Minibinder designs against a DUF3618 domain-containing protein

The target was a DUF3618 domain-containing protein from a Myxococcales bacterium.

Target sequence: MSSRRTDSVVTGRPPRLSTDEAVDRLWERSSRQARAQLRLEGELRLLTQAVGGLREVLAALSGTVREHQDRIAGATGGWTAGRGVALLAGGLVVSGLTWWMSMVAADVQTAQHTADAATRAQDRFEVRARYDARAAADERSALAKEIAQLRQQIDALQRRARRRSR

Starting binder sequence: DLIERLREAYEEILRRMNRVLRAVRELKRLNAGSPLADRLERVERRLEGQKRDFQAFFNAGIDILQQ

This is the structural model for those sequences.
Amino acid sequence: MSSRRTDSVVTGRPPRLSTDEAVDRLWERSSRQARAQLRLEGELRLLTQAVGGLREVLAALSGTVREHQDRIAGATGGWTAGRGVALLAGGLVVSGLTWWMSMVAADVQTAQHTADAATRAQDRFEVRARYDARAAADERSALAKEIAQLRQQIDALQRRARRRSR
Amino acid sequence: DLIERLREAYEEILRRMNRVLRAVRELKRLNAGSPLADRLERVERRLEGQKRDFQAFFNAGIDILQQ
Repeated sequence: MSSRRTDSVVTGRPPRLSTDEAVDRLWERSSRQARAQLRLEGELRLLTQAVGGLREVLAALSGTVREHQDRIAGATGGWTAGRGVALLAGGLVVSGLTWWMSMVAADVQTAQHTADAATRAQDRFEVRARYDARAAADERSALAKEIAQLRQQIDALQRRARRRSR
Repeated sequence: DLIERLREAYEEILRRMNRVLRAVRELKRLNAGSPLADRLERVERRLEGQKRDFQAFFNAGIDILQQ
């Protein structure tokens, strides 16, 4: 079957890779992508731990704010305006950081879902590439068998020609 | 001091956000030309915005607490 120019002579395209080179490039890309996925998963776990650390500090601060509010409620006078401002500021900081942590948690979950989708797409690509490489190997094996059969036929004809008695 | 512990937790979160962003960018480059790269770019932009908003809010909150 003659090749068609539209498939193989498009100007500006890189040369076609051999099947072995294409498979090697796929395995190299797959290794880099798997390592990148593992790094992202590890960094997301560490970020979750850091958010947990902030939550502990916020809980401690919230307890301090509540303790001071309870003392103000039980005491009549004696507190300065500075202490009142500090309690209000503490409440606002705790509220804002808690709100921010909720937003970060949502974005982390989105990053994990997107990373999982990338991994699944890569896994499907790897399966397809392995299947294509197997199909190419099977085709090469079939051709090798045909060549071997032709050599046997040629050898038989050569032995017949040498069988002169003559 | 609780304020110092708050600053330490803040800096650790920033360090981890920067590393998460670096990993997202690496995956984006590895998936260039795919719809997954577009999704990773949106995640990147959202995390960058969250980092900026967190820094602005934290600094304002610290200023209030230290008055």

Every structure and binding outcome here was computed, and nothing was measured.

1. The first candidate swapped binder arginine 46 to tyrosine, phenylalanine 54 to leucine and phenylalanine 57 to threonine. The arginine had formed a salt bridge with target Asp107, and the rings had lain against target Leu97, Val93 and Gly96. The set was worth a look, because it impaired predicted binding. The binder shifted, bringing the new side chains to target Ser95, Leu88 and Gly84. Losing a charge pair and aromatic bulk together may have unseated its second helix.

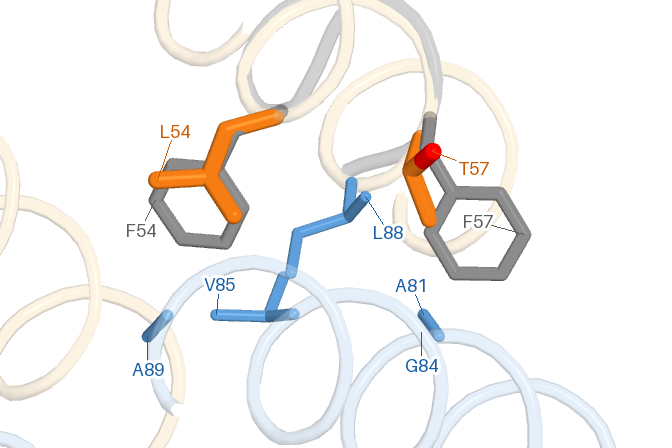
Phenylalanine 54 to leucine and phenylalanine 57 to threonine near target Gly84 and Leu88, with the old binder laid onto the new pose, old side chains gray, new ones orange and target residues blue. Only one of the repeated predictions is pictured each time, with dashes for its possible hydrogen bonds; the text follows the consensus of the predictions, so the two can differ.

2. Binder leucine 27 to phenylalanine replaced a side chain resting on target Ala36 and Ala115. Binding-wise, the variant was essentially unchanged in the prediction, and the starting design remained the current lead. The ring touched target Ala36, Gln37 and Ala118, apparently trading one shallow contact for another.

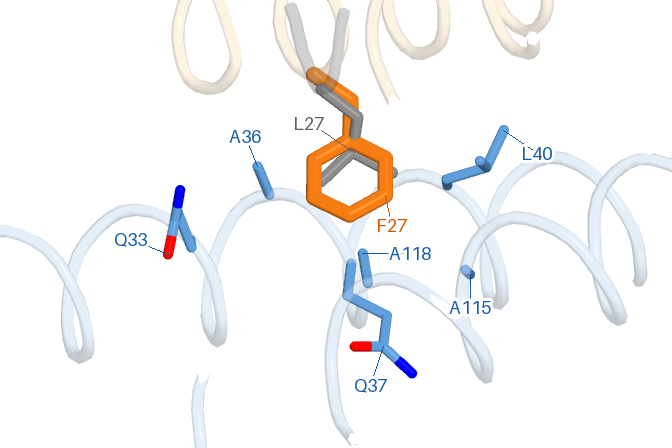
Leucine 27 to phenylalanine among target Ala36, Gln37, Ala115 and Ala118.

3. This candidate swapped binder alanine 9 to glutamine, isoleucine 13 to valine and glycine 61 to leucine. Ala9 had touched target Leu54, Ile13 had sat among target Ala50, Val51, Leu54 and Trp100, and Gly61 had only grazed target Val93. With these swaps, predicted binding improved, and the candidate became the current lead. Gln9 added target Gly53, Val13 kept most of the isoleucine's neighbours, and Leu61 reached target Ala86. Wider coverage or a steadier helix without glycine could have helped, but no swap could be credited alone.

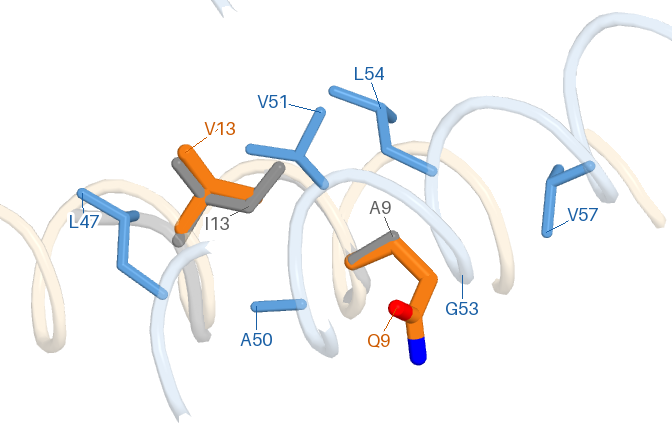
Alanine 9 to glutamine and isoleucine 13 to valine near target Ala50, Val51, Gly53 and Leu54, with the old binder laid onto the new pose.

4. Binder glutamine 9 to methionine came with arginine 16 to aspartate and arginine 39 to glutamate. Gln9 had touched target Gly53 and Leu54, while the arginines had paired with target Glu43 and Asp107, respectively. Next to the current lead, this variant was predicted to bind worse and was dropped. Met9 kept the same neighbours, but both salt bridges vanished, as did one from binder Arg19 to target Glu43. Placing acids near the target's own acids was a likely cost.

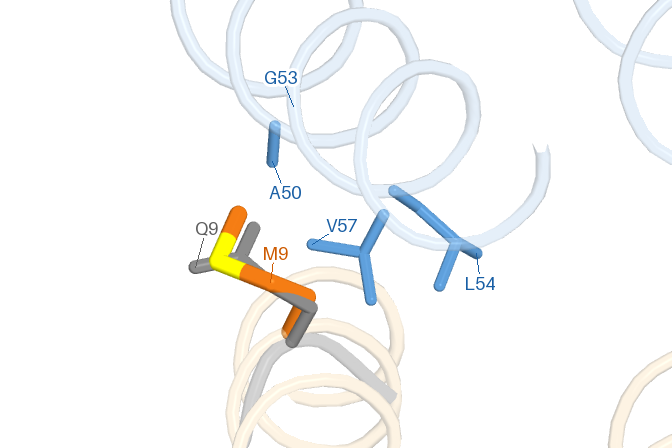
Glutamine 9 to methionine beside target Gly53 and Leu54.

5. Binder valine 13 to glutamate changed a residue nestled against target Ala50, Val51 and Leu54. The swap was worth a look, because it severely impaired predicted binding, and it was discarded. No reliable bound arrangement emerged, so new contacts could not be read. This greasy patch had accepted isoleucine and valine, and probably could not compensate for stripping water from a carboxylate.

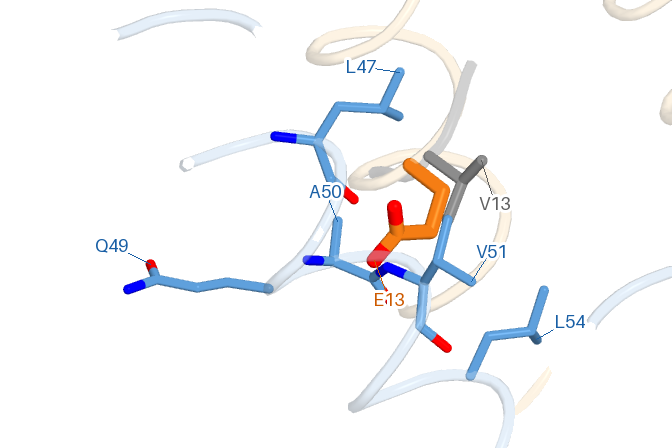
Valine 13 to glutamate near target Ala50, Val51 and Leu54, with the variant laid onto the earlier design's pose.

6. Binder glutamine 9, arginine 16 and alanine 23 were each swapped to methionine. Gln9 had lain on target Gly53 and Leu54, Arg16 had bridged to target Glu43 across Leu46 and Leu47, and Ala23 had touched target Leu40. Binding-wise, the modelled variant was badly impaired and was set aside. Met9 and Met16 kept their packing partners, but the salt bridge was gone, and Met23 spread onto target Arg39 and Glu43. Binder Val13, Val20 and Leu27 lost contacts, so crowding at position 23 may have compounded the missing charge.

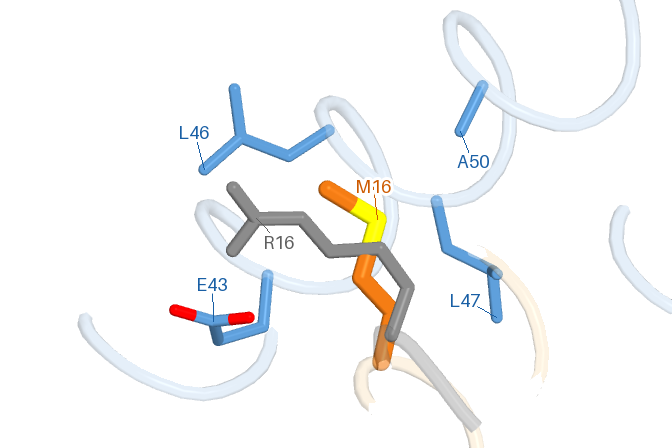
Arginine 16 to methionine near target Glu43, Leu46, Leu47 and Ala50.

7. Binder glutamine 50 to lysine altered a residue leaning on target Trp100. With this swap, computed binding improved, making the candidate the current lead. Lys50 made a backbone hydrogen bond to target Trp100, lay along Met103 and Val104, and formed a salt bridge with Asp107. Lysine probably suited the site because its hydrocarbon stem could cover nonpolar surface while its charged tip reached the acid.

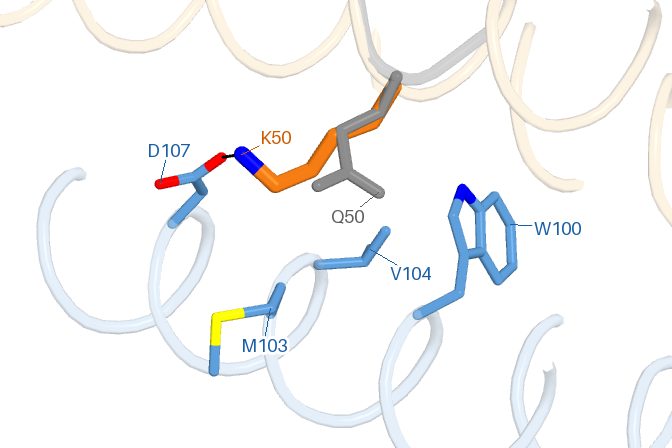
Glutamine 50 to lysine beside target Trp100, Met103, Val104 and Asp107, with the old binder laid onto the new pose.

8. This candidate swapped binder leucine 2 to glutamine, arginine 16 to glutamate and valine 43 to threonine. Leu2 had covered target Ala60 and Leu61, Arg16 had paired with target Glu43, and Val43 had touched target Asp107 and Thr110. Compared with the current lead, it was predicted to bind worse and was not kept. Gln2 found a hydrogen bond to target Thr64, but Thr43 made only faint contact, and Glu16 sat close to target Glu43. Repulsion between those acids plausibly contributed.

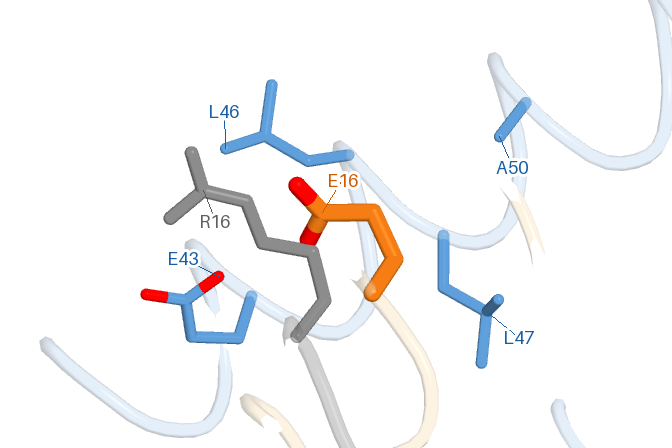
Arginine 16 to glutamate near target Glu43, Leu46 and Leu47.

9. Binder methionine 17 to phenylalanine replaced a side chain lying on target Trp100 and Val104. The swap was worth a look, because it did not appreciably move predicted binding, and the lead stood. The ring kept those partners and added target Leu47, suggesting that either large nonpolar residue could fill the space.

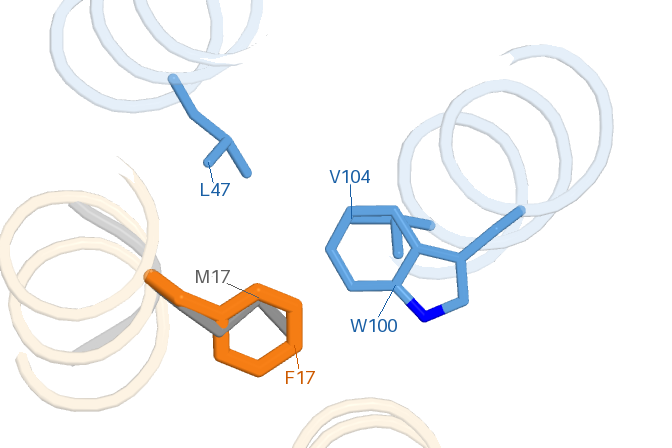
Methionine 17 to phenylalanine among target Leu47, Trp100 and Val104.

10. Binder arginine 19 to histidine was combined with leucine 36 to isoleucine and leucine 47 to tyrosine. Arg19 had touched target Glu43, Leu36 had covered target Thr114, Ala117 and Ala118, and Leu47 had met target Val104 and Asp107. Binding-wise, the variant was impaired in the prediction and was dropped. His19 stayed on target Glu43, Ile36 moved toward target Ala111 and Ala115, and Tyr47 merely brushed the target. The ring may have fitted poorly where leucine had sat, though its effect was not isolated.

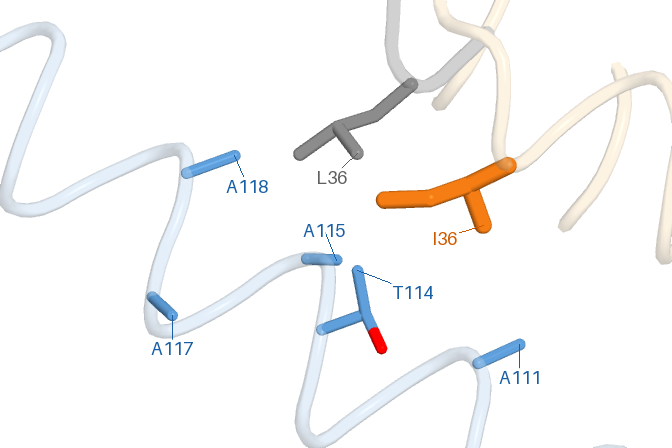
Leucine 36 to isoleucine near target Ala111, Thr114, Ala115, Ala117 and Ala118.

11. Binder lysine 50 to isoleucine replaced the residue spanning target Trp100, Met103, Val104 and Asp107. With this swap, modelled binding weakened, so lysine stayed. Ile50 touched only target Trp100, the binder shifted, and its Arg16 lost the salt bridge to target Glu43. A short, uncharged side chain could not pair with target Asp107, a link that seemed to help hold the binder in register.

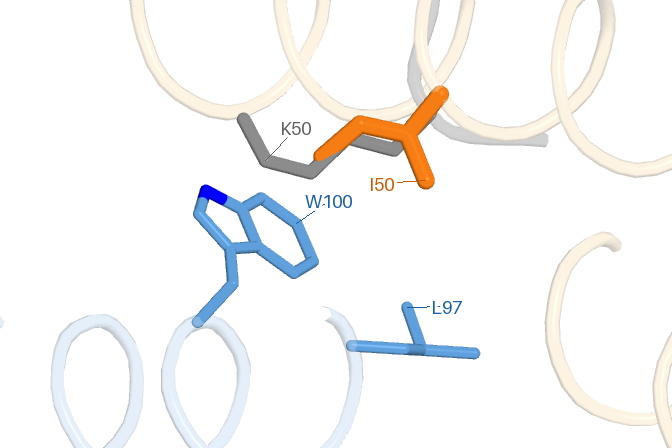
Lysine 50 to isoleucine near target Leu97 and Trp100, with the old binder laid onto the new pose.

12. This candidate swapped binder leucine 27 to isoleucine, leucine 40 to methionine and phenylalanine 54 to methionine. Leu27 had touched target Ala36, Gln37 and Ala115; Leu40, target Ala111 and Thr114; and Phe54, target Leu54, Leu97 and Trp100. Next to the current lead, it was predicted to bind about equally well and was not adopted. Most contacts survived, though Ile27 left target Ala115 and Met54 left target Leu54. Nonpolar character seemed to matter more here than exact shape.

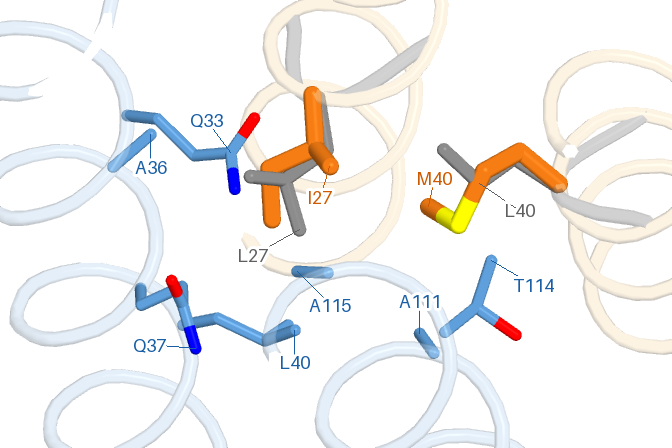
Leucine 27 to isoleucine and leucine 40 to methionine near target Ala36, Gln37, Ala111 and Thr114.

13. Binder glutamine 9 to leucine changed the residue over target Gly53 and Leu54. The swap was worth a look, because it left predicted binding about where it was, and glutamine was retained. Leu9 added target Val57, but binder Leu6 and Val13 lost touch with target Leu54, perhaps cancelling any gain.

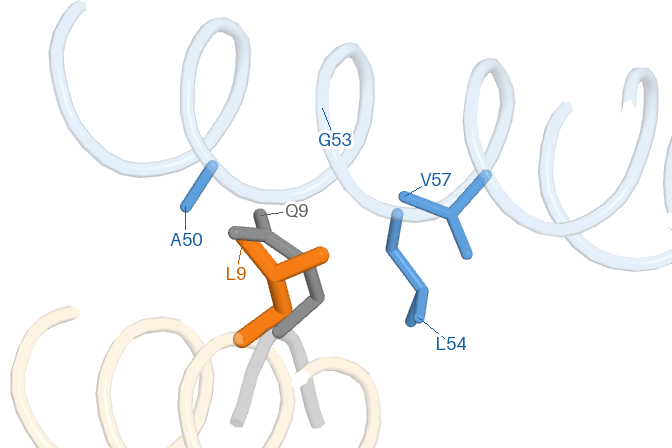
Glutamine 9 to leucine beside target Gly53, Leu54 and Val57.

14. Binder leucine 2 to isoleucine came with alanine 23 to valine and leucine 40 to methionine. The old residues had rested, respectively, on target Ala60 and Leu61, target Leu40, and target Ala111 and Thr114. Binding-wise, the computed result was much the same, leaving the lead in place. Ile2 traded target Ala60 for Val57, Val23 added target Ala36, and Met40 added target Ala115, while binder Leu27 lost some packing. These modest nonpolar changes apparently just redistributed contact.

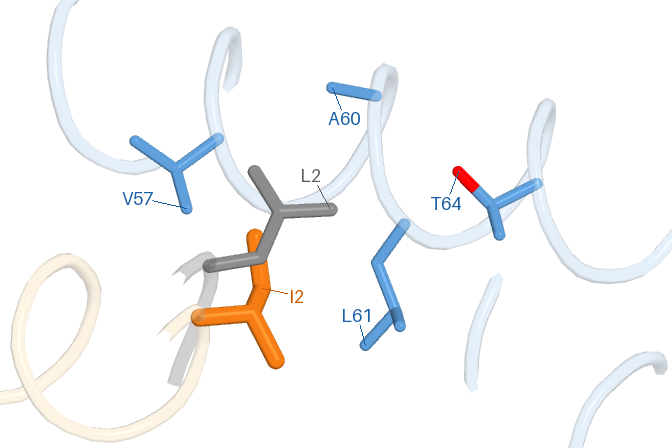
Leucine 2 to isoleucine near target Val57, Ala60 and Leu61.

15. This candidate swapped binder leucine 27 to isoleucine, leucine 47 to phenylalanine and lysine 50 to tyrosine. Leu27 had touched target Ala36, Gln37 and Ala115, Leu47 had met target Val104 and Asp107, and Lys50 had bridged to that same aspartate. With these swaps, predicted binding weakened, and none was kept. The binder shifted, with Ile27 on target Ala36 and Leu40, Phe47 on target Trp100, and Tyr50 hydrogen bonding to the target backbone at Val93 and Leu97. Those bonds apparently did not make up for leaving target Asp107.

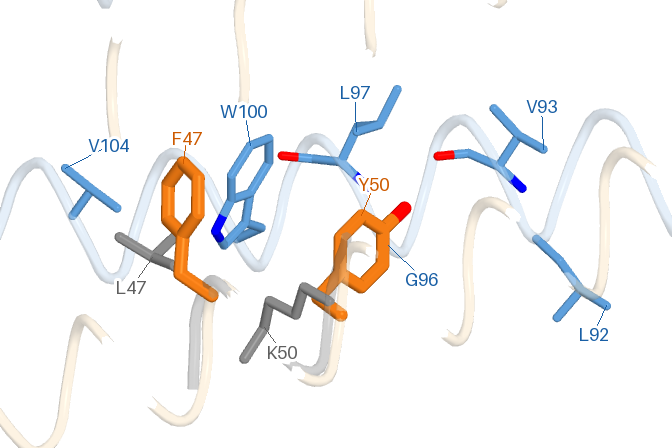
Leucine 47 to phenylalanine and lysine 50 to tyrosine near target Val93, Leu97 and Trp100, with the old binder laid onto the new pose.

16. Binder glutamate 12 to aspartate joined arginine 16 to glutamine and lysine 50 to isoleucine. Glu12 had touched target Ala50, while Arg16 and Lys50 had paired with target Glu43 and Asp107, respectively. Against the current lead, the variant was predicted to bind worse and was dropped. The binder shifted, Asp12 scarcely reached target Ala50, and Ile50 touched only target Trp100. Gln16 hydrogen bonded to target Glu43 in place of the salt bridge. Ile50 alone had already been unfavorable, so the other swaps' share was unclear.

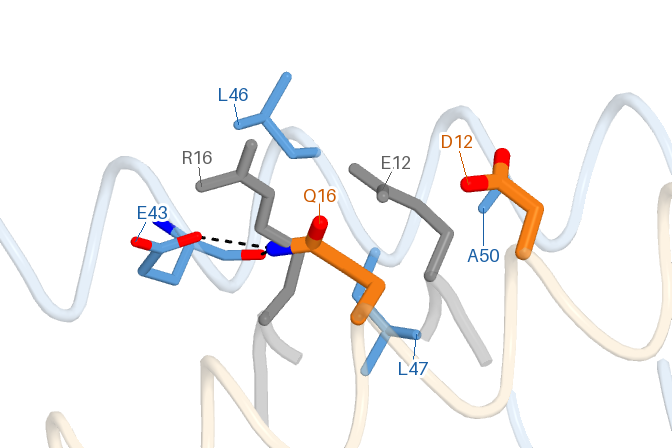
Glutamate 12 to aspartate and arginine 16 to glutamine near target Glu43, Leu46, Leu47 and Ala50.

17. Binder arginine 39 to threonine replaced a residue that, in the current lead, lay against target Thr114. The swap was worth a look, because it hardly moved predicted binding, and the lead was retained. Thr39 kept that contact. The positive charge was probably dispensable here, with binder Arg46 and Lys50 already serving target Asp107.

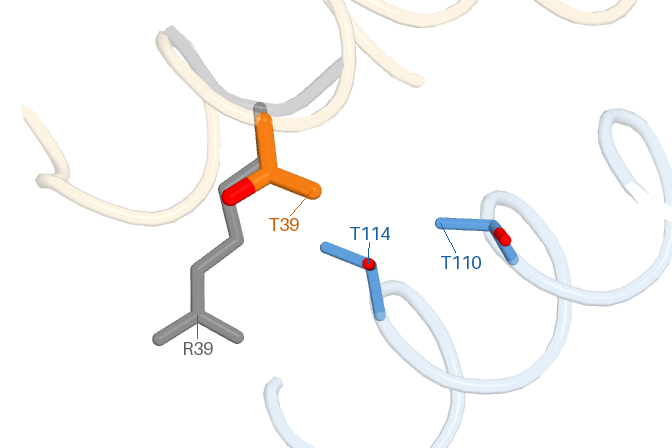
Arginine 39 to threonine beside target Thr110 and Thr114.

The best design was candidate 7, which carried alanine 9 to glutamine, isoleucine 13 to valine, glutamine 50 to lysine and glycine 61 to leucine. It was predicted to bind far better than the starting design, with a confidently modelled interface.

Final binder sequence: DLIERLREQYEEVLRRMNRVLRAVRELKRLNAGSPLADRLERVERRLEGKKRDFQAFFNALIDILQQ

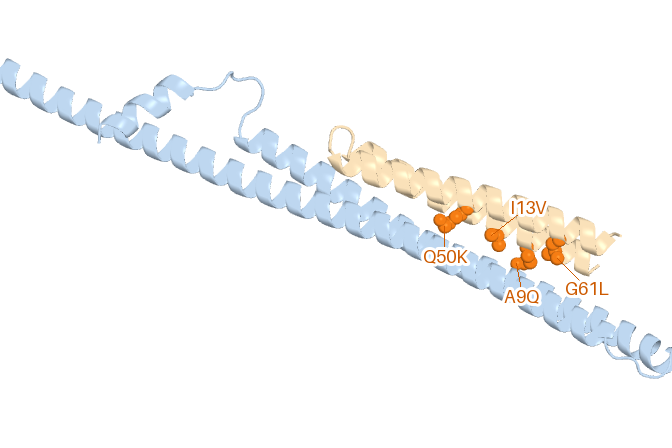
The whole final complex, with the target pale blue, the binder pale orange and the side chains that differ from the start as orange spheres.

The predictions favored a long nonpolar face held in place by positive charges opposite the target's acids. On the binder's first helix, the core ran through Leu6, Val13, Met17 and Val20, covering target Leu47, Val51, Leu54, Val57 and Trp100. Position 13 called for a nonpolar residue such as valine or isoleucine, and glutamate there was the most damaging lone swap. On the second helix, binder Leu47, Phe54 and Phe57 covered target Val104, Trp100, Leu97 and Val93.

Among the charges, the clearest preference was for binder Lys50, reaching past target Met103 and Val104 to pair with Asp107 alongside binder Arg46. Binder Arg16 facing target Glu43 also looked worth keeping, since every candidate that replaced it fared worse, although each carried other swaps.

Binder positions 2, 9, 17, 23, 27, 40 and 54 accepted the similar-sized or modestly larger nonpolar alternatives in the neutral candidates, and position 39 accepted threonine, all without predicted gain. The predictions argued against an acid at 13 and the loss of lysine at 50. More tentatively, because these came only in combinations, they disfavored acids at 16 or 39, a long side chain at 23, aromatic rings at 47, and shrinking both phenylalanines while giving up Arg46.